# Replacements in an antibody Fv directed at a Shewanella DUF2750 protein

The target was a DUF2750 domain-containing protein from Shewanella, and the sequence used may represent a single domain of it. The site spanned helices, loops and a little strand, and mixed many acidic side chains with several hydrophobic ones.

Target sequence: MSKSPKDASKMTPEARYDYFIEQAKEHKTLWTLQDNDGCVMLTTEEEDCIPMWPSEEAAKLWAVDDWKDCTTLSIPLVEWLERWVPGMQDDDLFVAVFPVQEDLGVVIEPYEVEQRLAPKQRH

Starting Fv: VH: EVQLVQSGAEVKKPGESLKISCKGSGYTKLLYSIGWVRQMPGKGLEWMGIIKMRKLDTRYSPSFQGQVTISADKSITTAYLQWSSLKASDTAMYYCARQDLFSKELYWGQGTLVTVSS VL: DIVMTQTPLSSPVTLGQPASISCRSSQSLVSKSGKNYLSWLQQRPGQPPRLLIYDASTRFSGVPDRFSGSGAGTDFTLKISRVEAEDVGVYYCMQTYEYPYTFGGGTKVEIK

This is the structural model for those sequences.
Amino acid sequence: MSKSPKDASKMTPEARYDYFIEQAKEHKTLWTLQDNDGCVMLTTEEEDCIPMWPSEEAAKLWAVDDWKDCTTLSIPLVEWLERWVPGMQDDDLFVAVFPVQEDLGVVIEPYEVEQRLAPKQRH
Amino acid sequence: EVQLVQSGAEVKKPGESLKISCKGSGYTKLLYSIGWVRQMPGKGLEWMGIIKMRKLDTRYSPSFQGQVTISADKSITTAYLQWSSLKASDTAMYYCARQDLFSKELYWGQGTLVTVSS
Amino acid sequence: DIVMTQTPLSSPVTLGQPASISCRSSQSLVSKSGKNYLSWLQQRPGQPPRLLIYDASTRFSGVPDRFSGSGAGTDFTLKISRVEAEDVGVYYCMQTYEYPYTFGGGTKVEIK
Repeated sequence: MSKSPKDASKMTPEARYDYFIEQAKEHKTLWTLQDNDGCVMLTTEEEDCIPMWPSEEAAKLWAVDDWKDCTTLSIPLVEWLERWVPGMQDDDLFVAVFPVQEDLGVVIEPYEVEQRLAPKQRH
Repeated sequence: EVQLVQSGAEVKKPGESLKISCKGSGYTKLLYSIGWVRQMPGKGLEWMGIIKMRKLDTRYSPSFQGQVTISADKSITTAYLQWSSLKASDTAMYYCARQDLFSKELYWGQGTLVTVSS
Repeated sequence: DIVMTQTPLSSPVTLGQPASISCRSSQSLVSKSGKNYLSWLQQRPGQPPRLLIYDASTRFSGVPDRFSGSGAGTDFTLKISRVEAEDVGVYYCMQTYEYPYTFGGGTKVEIK
């Protein structure tokens, strides 16, 4: 039995990353936020990144205050790997994995997330 | 709908230079590309090239490589299509089209008619 | 470059009757995810193109349900179930599988 999104949101950035990978593999879906002009982009001092969450509930927990008018966007895992990863790589965008109010989580290159999400072998 | 506003029609002579514009409105995240499309009189659509607005990377269709220059000014969210020396065969309608980085949605400008009289 | 072949070149249709437009690509437009990178555009007389269908069968927001797209791989079809006067114009298929993006030659739909 996996933790609820609310309980998972209290974990360390690294533990939230592990949880995100597990949930994305299980449900074959990733989540982000969007507004009227496209997906949400967060800017740090050195990186622009797209926030990604393991569930709609997790994204909604973060979507408060300045982000309260955003809507959730579900992305099939196969589409994320095929389109989003290359698109983000080409534009020098990072992934902010499972942001919470206290921190952005692990901020990492899309291809590194892909390596953990893609099946290694099939029998 | 019209979130892209192109510069007005142009009447030019062969050999003259020209720069037409496509101005986006609203949001400044620049997570989109602007493509340029030519439509010769009575003909279909031809993709000329694109510019990614965030990084200003350009990519041209082989037929248009070296024939035009695509550029942009991020501060005013404007993309440009430019000729150094127009030919009569450049007479056409030119559209810009916005494609957001992760959306399959596509938005079109109103077009700029360019007439090059020989 | 991917060649897009569109038929017919002209489709005169009685008002209220169906129209069907075919588009064939020189190579498969299907991705590893199973998505078909094929869009349909409408260009009404004197107007810029507008998006009708993307991913071969997904209607863009605000597009009436009388427009439907189907097909996969190399063969695609746009259907208008009941043609209305406002549907007059030229229809293009467009592949977005790889650069350069390419268009079909267009199909003129007109009321006879």

All structures and outcomes described here were computed predictions, and none was tested by experiment. Binder residues carry the prefix H: (heavy chain) or L: (light chain), and residues without a prefix belong to the target. Numbering is sequential along each chain and follows no antibody scheme. Each variant was made from the best design at that point, called the incumbent.

## H:R54A/H:D100N/H:F102S

In the starting design, H:Arg54 in CDR-H2 lay against Asp48 and Leu93, formed a salt bridge with Asp48 and hydrogen-bonded to the Asp91 backbone. In CDR-H3, H:Phe102 contacted Cys39, Trp84, Gly87 and Met88, whereas H:Asp100 had no stable partner on the target.

With alanine, asparagine and serine installed at positions 54, 100 and 102, the Fv was predicted to be an inferior binder, and the incumbent stayed. The variant could not be placed reliably on the target. Shortening the arginine and phenylalanine probably removed useful contacts, but the effects of the replacements could not be separated.

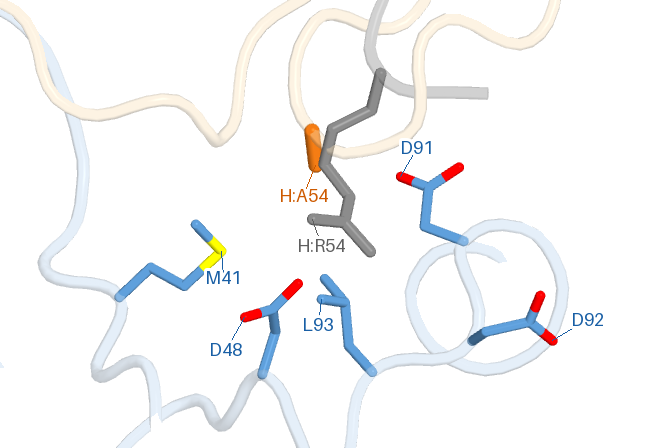
H:R54A is shown near Asp48, Asp91 and Leu93, with the old side chain in gray, the new one in orange and target residues in blue. These views use one predicted model apiece and draw its polar contacts as dashes; the text counts only contacts that most of the models share.

## H:R54S/H:D100Y/L:S31N

This variant put serine in place of the arginine paired with Asp48, and tyrosine in place of the unengaged H:Asp100. Asparagine replaced L:Ser31 in CDR-L1, which had hydrogen-bonded to Glu82.

The predicted outcome was a loss of affinity, and the variant was set aside. Its binding geometry was uncertain. Serine could not reproduce the reach or charge of arginine, although the other replacements may also have contributed.

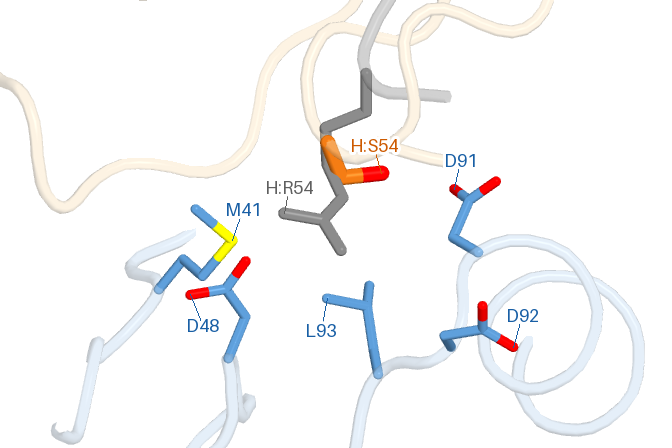
H:R54S is shown with target residues Asp48, Asp91 and Leu93.

## L:K32R

L:Lys32 in CDR-L1, which only grazed Glu82, became arginine. Relative to the incumbent, the replacement was expected to leave the Fv about equally potent at binding, and it was not kept. No dependable model of the new contacts emerged. Exchanging one positive side chain for another at a marginal contact plausibly changed little.

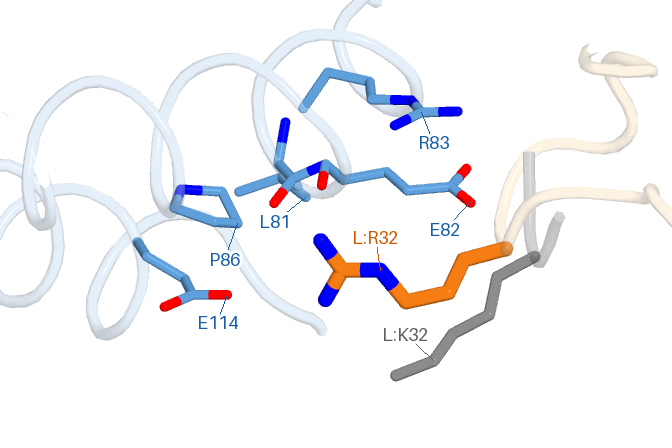
L:K32R is shown near Leu81, Glu82 and Arg83, with the variant superimposed on the earlier design's pose.

## H:R54I

Here H:Arg54, the partner of Asp48, Asp91 and Leu93, was replaced alone, by isoleucine. Built from the incumbent, this variant was modelled as the weaker binder and was dropped. Its contacts could not be assigned with confidence, but the loss was attributable to position 54. A branched hydrocarbon presumably could not stand in for a long cation beside the target's aspartates.

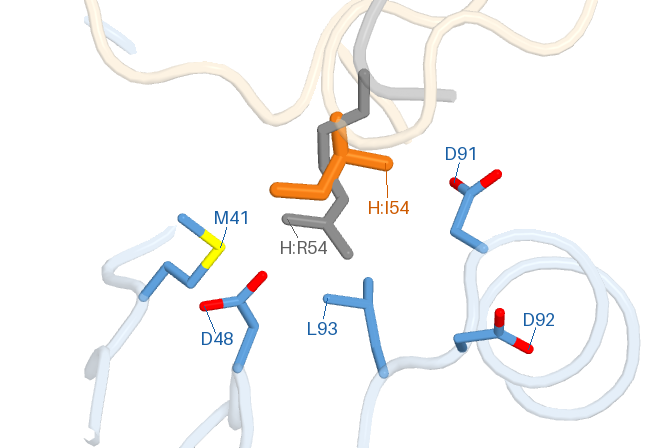
H:R54I is shown among Met41, Asp48, Asp91 and Leu93 of the target.

## H:K52S/L:T96E

Serine replaced H:Lys52 in CDR-H2, which had formed a salt bridge with Asp90. Glutamate replaced L:Thr96 in CDR-L3, which had made no consistent contact.

With this pair installed, the Fv was computed to be an inferior binder, so the incumbent was retained. The arrangement of the complex was unresolved. Both replacements made the binder more negative toward an acidic site, and either could have been responsible.

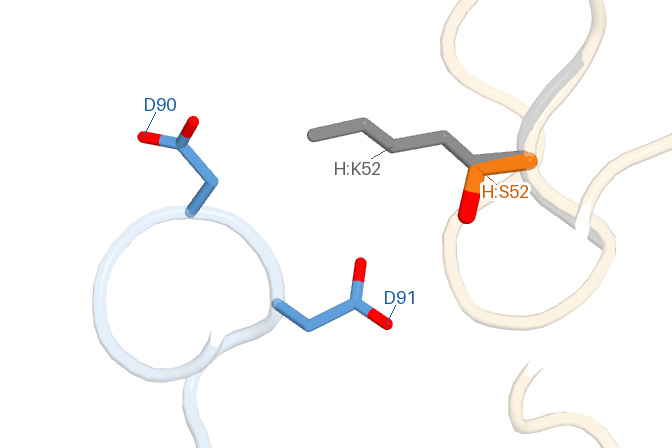
H:K52S is shown beside Asp90 and Asp91, with the variant overlaid on the earlier design's pose.

## H:R54Y/H:L101F

Aromatic residues replaced H:Arg54, with its salt bridge to Asp48, and H:Leu101 in CDR-H3, which rested against Asp91. The prediction was a loss of affinity, and neither replacement was carried forward. Again there was no trustworthy placement. The result was consistent with a need for positive charge at position 54, and left the effect of H:Phe101 unknown.

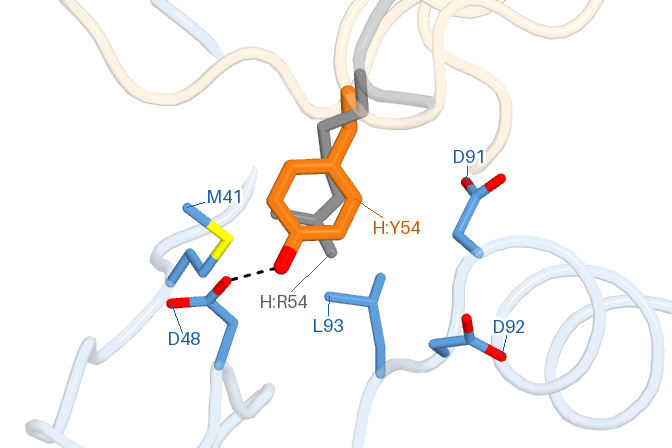
H:R54Y is shown next to Asp48, Asp91, Asp92 and Leu93.

## L:K35F

L:Lys35 in CDR-L1, which made only glancing contact with Glu79, became phenylalanine. The replacement was predicted to render the Fv far more potent at binding, and this variant became the incumbent.

The ring lay against Val78, Glu79, Glu82 and Arg83 on a helical stretch of the target. Elsewhere, H:Arg54 gained packing against Asp91 and H:Lys55 gained a hydrogen bond to the Asp90 backbone, while the L:Ser33 backbone lost its bond to Glu82. Glutamate and arginine have nonpolar stems beneath their charged tips. Together with Val78, these probably offered a surface that a flat ring covered better than a flexible lysine.

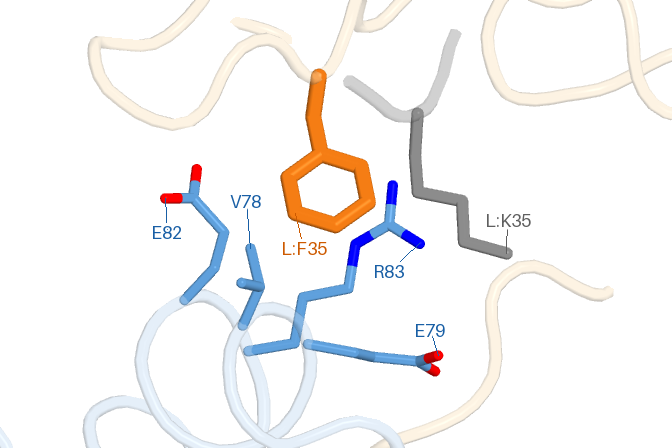
L:K35F is shown with Val78, Glu79, Glu82 and Arg83.

## H:T28K/L:S33R

Lysine replaced H:Thr28 in CDR-H1, whose backbone had hydrogen-bonded to Asp37. Arginine replaced L:Ser33, which had hydrogen-bonded to Glu82. Compared with the incumbent from which it was built, the variant was modelled as the stronger binder, and both replacements were carried forward.

L:Arg33 packed against Val78, Leu81 and Glu82 and formed salt bridges with Glu82 and Glu114. H:Lys28 held no persistent contact in this model. The contacts suggested that the longer reach at position 33 mattered, although neither replacement was tested alone and both added positive charge.

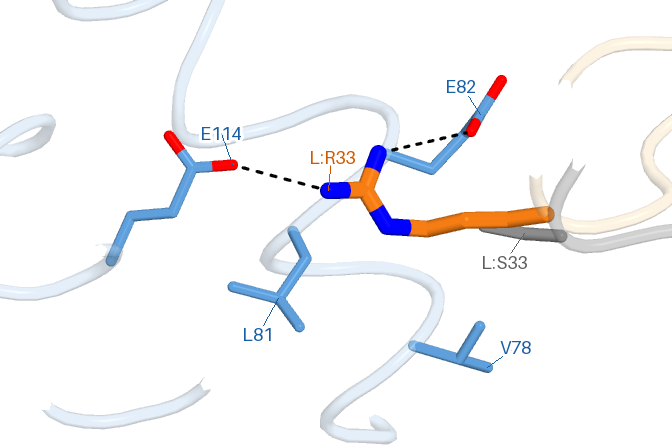
L:S33R is shown with Val78, Leu81, Glu82 and Glu114.

## H:K29V/H:K104H/L:S31K

Before these replacements, H:Lys29 in CDR-H1 formed a salt bridge with Asp35 and touched Met41. H:Lys104 in CDR-H3 paired with Glu79 but also lay against the like-charged Arg83. L:Ser31 hydrogen-bonded to Glu82.

With the three replacements installed, the Fv was predicted to be an inferior binder and was not retained. H:Val29 only brushed Asp37, Cys39 and Met41, and L:Lys31 scarcely contacted Glu82. H:His104 packed against Arg83 and hydrogen-bonded to it. H:Arg54 also lost its packing against Asp91, and L:Arg33 its salt bridge with Glu82. The lost polar contacts probably outweighed the new bond, though no single replacement could be blamed.

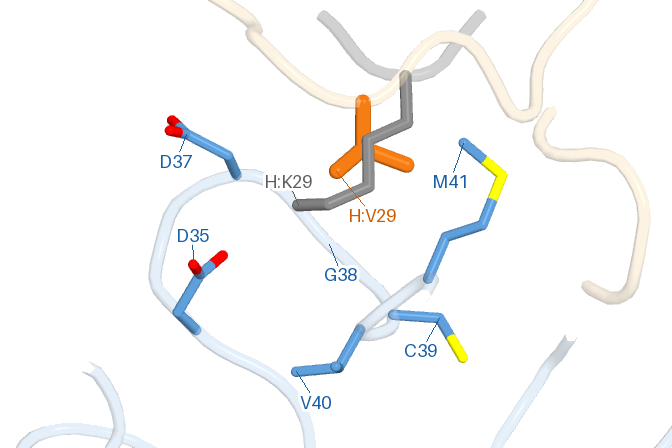
H:K29V is shown near Asp35, Asp37, Cys39 and Met41.

## H:G26A/H:Y27F/H:K104L

Alanine replaced H:Gly26, which had lightly touched Asp37. Phenylalanine replaced H:Tyr27, which had rested on Asp37 and Gly38 and hydrogen-bonded to the Cys39 backbone. Leucine replaced H:Lys104, the neighbour of Glu79 and Arg83.

The predicted outcome was a gain of affinity, and the variant became the incumbent. H:Ala26 remained marginal, H:Phe27 kept only the packing against Asp37, and H:Leu104 lay against Arg83. Nearby, H:Lys29 gained packing and a backbone hydrogen bond with Asp37, along with a bond to the Gly38 backbone. The salt bridge to Glu79 disappeared, as did one between L:Asp55 and Arg83. Relief of repulsion at Arg83 or a better seating of CDR-H1 may have explained the gain, but the variant did not distinguish between them.

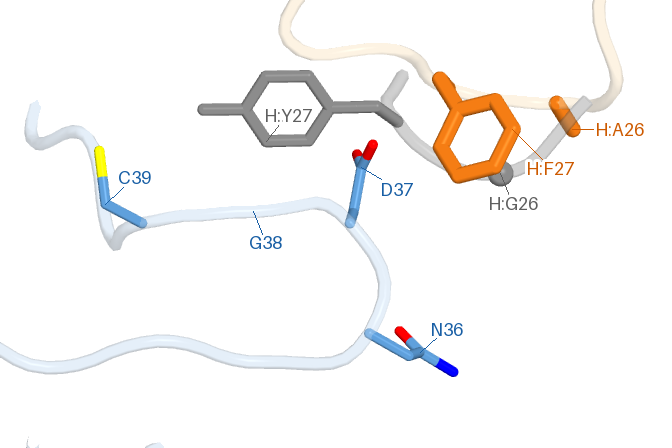
H:Y27F and H:G26A are shown beside Asn36, Asp37, Gly38 and Cys39.

## H:F102N

Asparagine replaced H:Phe102, whose ring sat among Cys39, Trp84, Gly87 and Met88. This was expected to render the Fv less potent at binding than the incumbent, and phenylalanine was kept.

H:Asn102 contacted only Trp84. In addition, the H:Lys29 backbone lost its bond to Asp37, and H:Arg54 lost a salt bridge with Asp91. A small polar amide probably could not cover this largely hydrophobic patch.

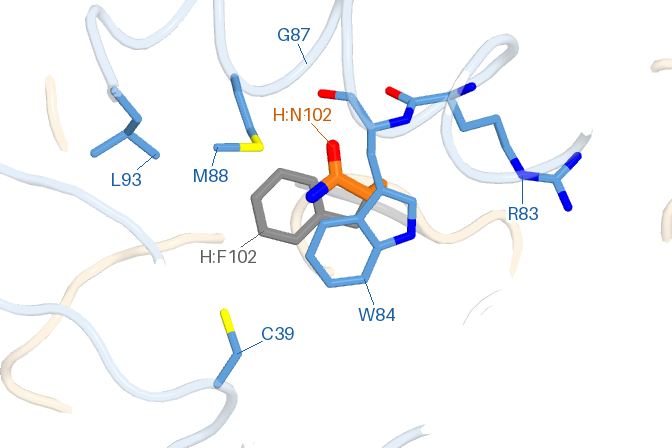
H:F102N is shown with Cys39, Trp84, Gly87 and Met88.

## L:R33Y

Tyrosine replaced L:Arg33, which in the incumbent lay against Leu81 and Glu82 and formed salt bridges with Glu82 and Glu114. The resulting variant was computed to bind neither more strongly nor more weakly, so arginine stayed.

L:Tyr33 preserved the packing and hydrogen-bonded to Glu114. H:Phe102 gained contact with Ile50, while L:Phe35 lost contact with Glu79. Positive charge therefore seemed dispensable at position 33 when the side chain could still cover Leu81 and donate a hydrogen bond to Glu114.

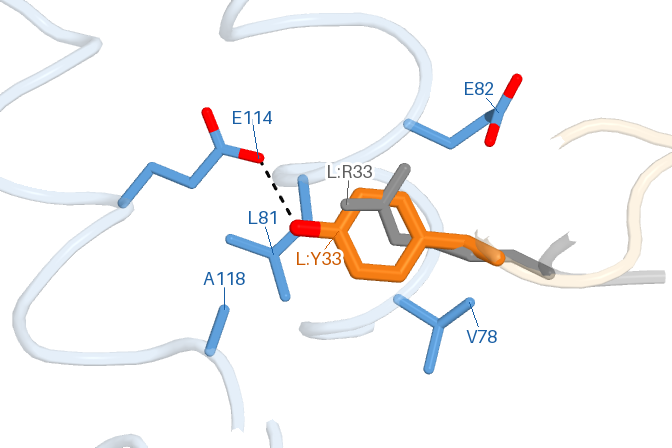
L:R33Y is shown near Leu81, Glu82 and Glu114.

## H:R54L

Leucine replaced H:Arg54, which by now packed against Asp48, Asp91 and Leu93, formed salt bridges with those aspartates and hydrogen-bonded to the Asp91 backbone. With leucine installed, the Fv was modelled as an inferior binder, and the incumbent stood.

H:Leu54 still touched Asp91 and Leu93 but made no polar contacts. H:Asp57 came close to the like-charged Asp91, and H:Lys29 lost its hydrogen bonds with Asp37, Gly38 and Cys39, although H:Phe102 gained contact with Ile50. As with isoleucine, nonpolar bulk appeared unable to replace the charge and hydrogen bonding of arginine.

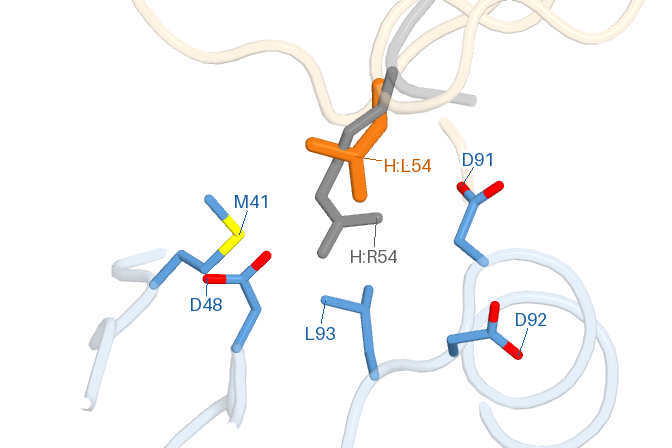
H:R54L is shown with Asp48, Asp91 and Leu93.

## H:K28Y/H:F102M/L:R33V

Tyrosine replaced H:Lys28, whose backbone bonded to Asp37 in the incumbent. Methionine replaced H:Phe102 at the patch around Trp84 and Met88, and valine replaced L:Arg33, the partner of Leu81, Glu82 and Glu114.

The predicted outcome was a large loss of affinity, and the variant was discarded. The Fv shifted on the target. H:Tyr28 made no stable contact, H:Met102 reached only Trp84, and L:Val33 touched only Glu82. H:Lys29 lost its contacts with Asp37 and its bond to Gly38. Weakening several loops at once probably explained the size of the loss, though their shares were unknown.

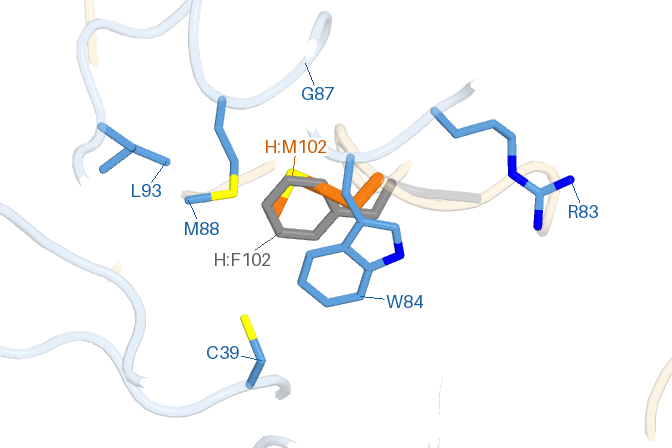
H:F102M is shown among Cys39, Trp84, Gly87 and Met88.

## The final design and what the target favored

The best design overall carried H:G26A/H:Y27F/H:T28K/H:K104L/L:S33R/L:K35F. It was predicted to bind far better than the starting Fv, and its interface was modelled with confidence.

Final Fv: VH: EVQLVQSGAEVKKPGESLKISCKGSAFKKLLYSIGWVRQMPGKGLEWMGIIKMRKLDTRYSPSFQGQVTISADKSITTAYLQWSSLKASDTAMYYCARQDLFSLELYWGQGTLVTVSS VL: DIVMTQTPLSSPVTLGQPASISCRSSQSLVSKRGFNYLSWLQQRPGQPPRLLIYDASTRFSGVPDRFSGSGAGTDFTLKISRVEAEDVGVYYCMQTYEYPYTFGGGTKVEIK

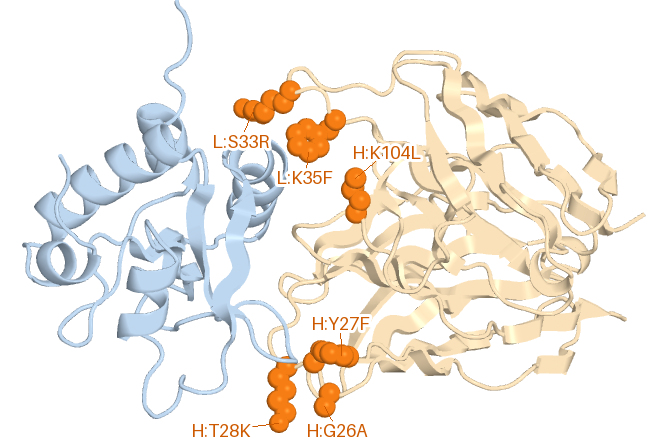
The whole final complex is shown with the target in pale blue, the binder in pale orange and the side chains that differ from the start as orange spheres.

The predictions favored a binder that combined aromatic packing with well-placed positive charges. The clearest evidence came from single replacements, which supported phenylalanine at L:35 against the helix around Val78 and Glu82, phenylalanine at H:102 over Trp84 and Met88, and arginine at H:54 beside Asp48 and Asp91. At L:33, arginine and tyrosine served about equally, suggesting a preference for a long hydrogen-bond donor that reached Glu114.

Evidence from combined replacements was less direct. It favored keeping H:Lys29 near Asp35, H:Lys52 near Asp90 and the small L:Ser31 near Glu82, and was compatible with an uncharged leucine at H:104 beside Arg83.

The predictions argued against neutral residues at H:54, against giving up the ring at H:102 and, more tentatively, against making the binder more negative. Positive charge was nevertheless no general answer to this acidic site: the largest predicted gain came from exchanging a poorly engaged lysine for an aromatic ring.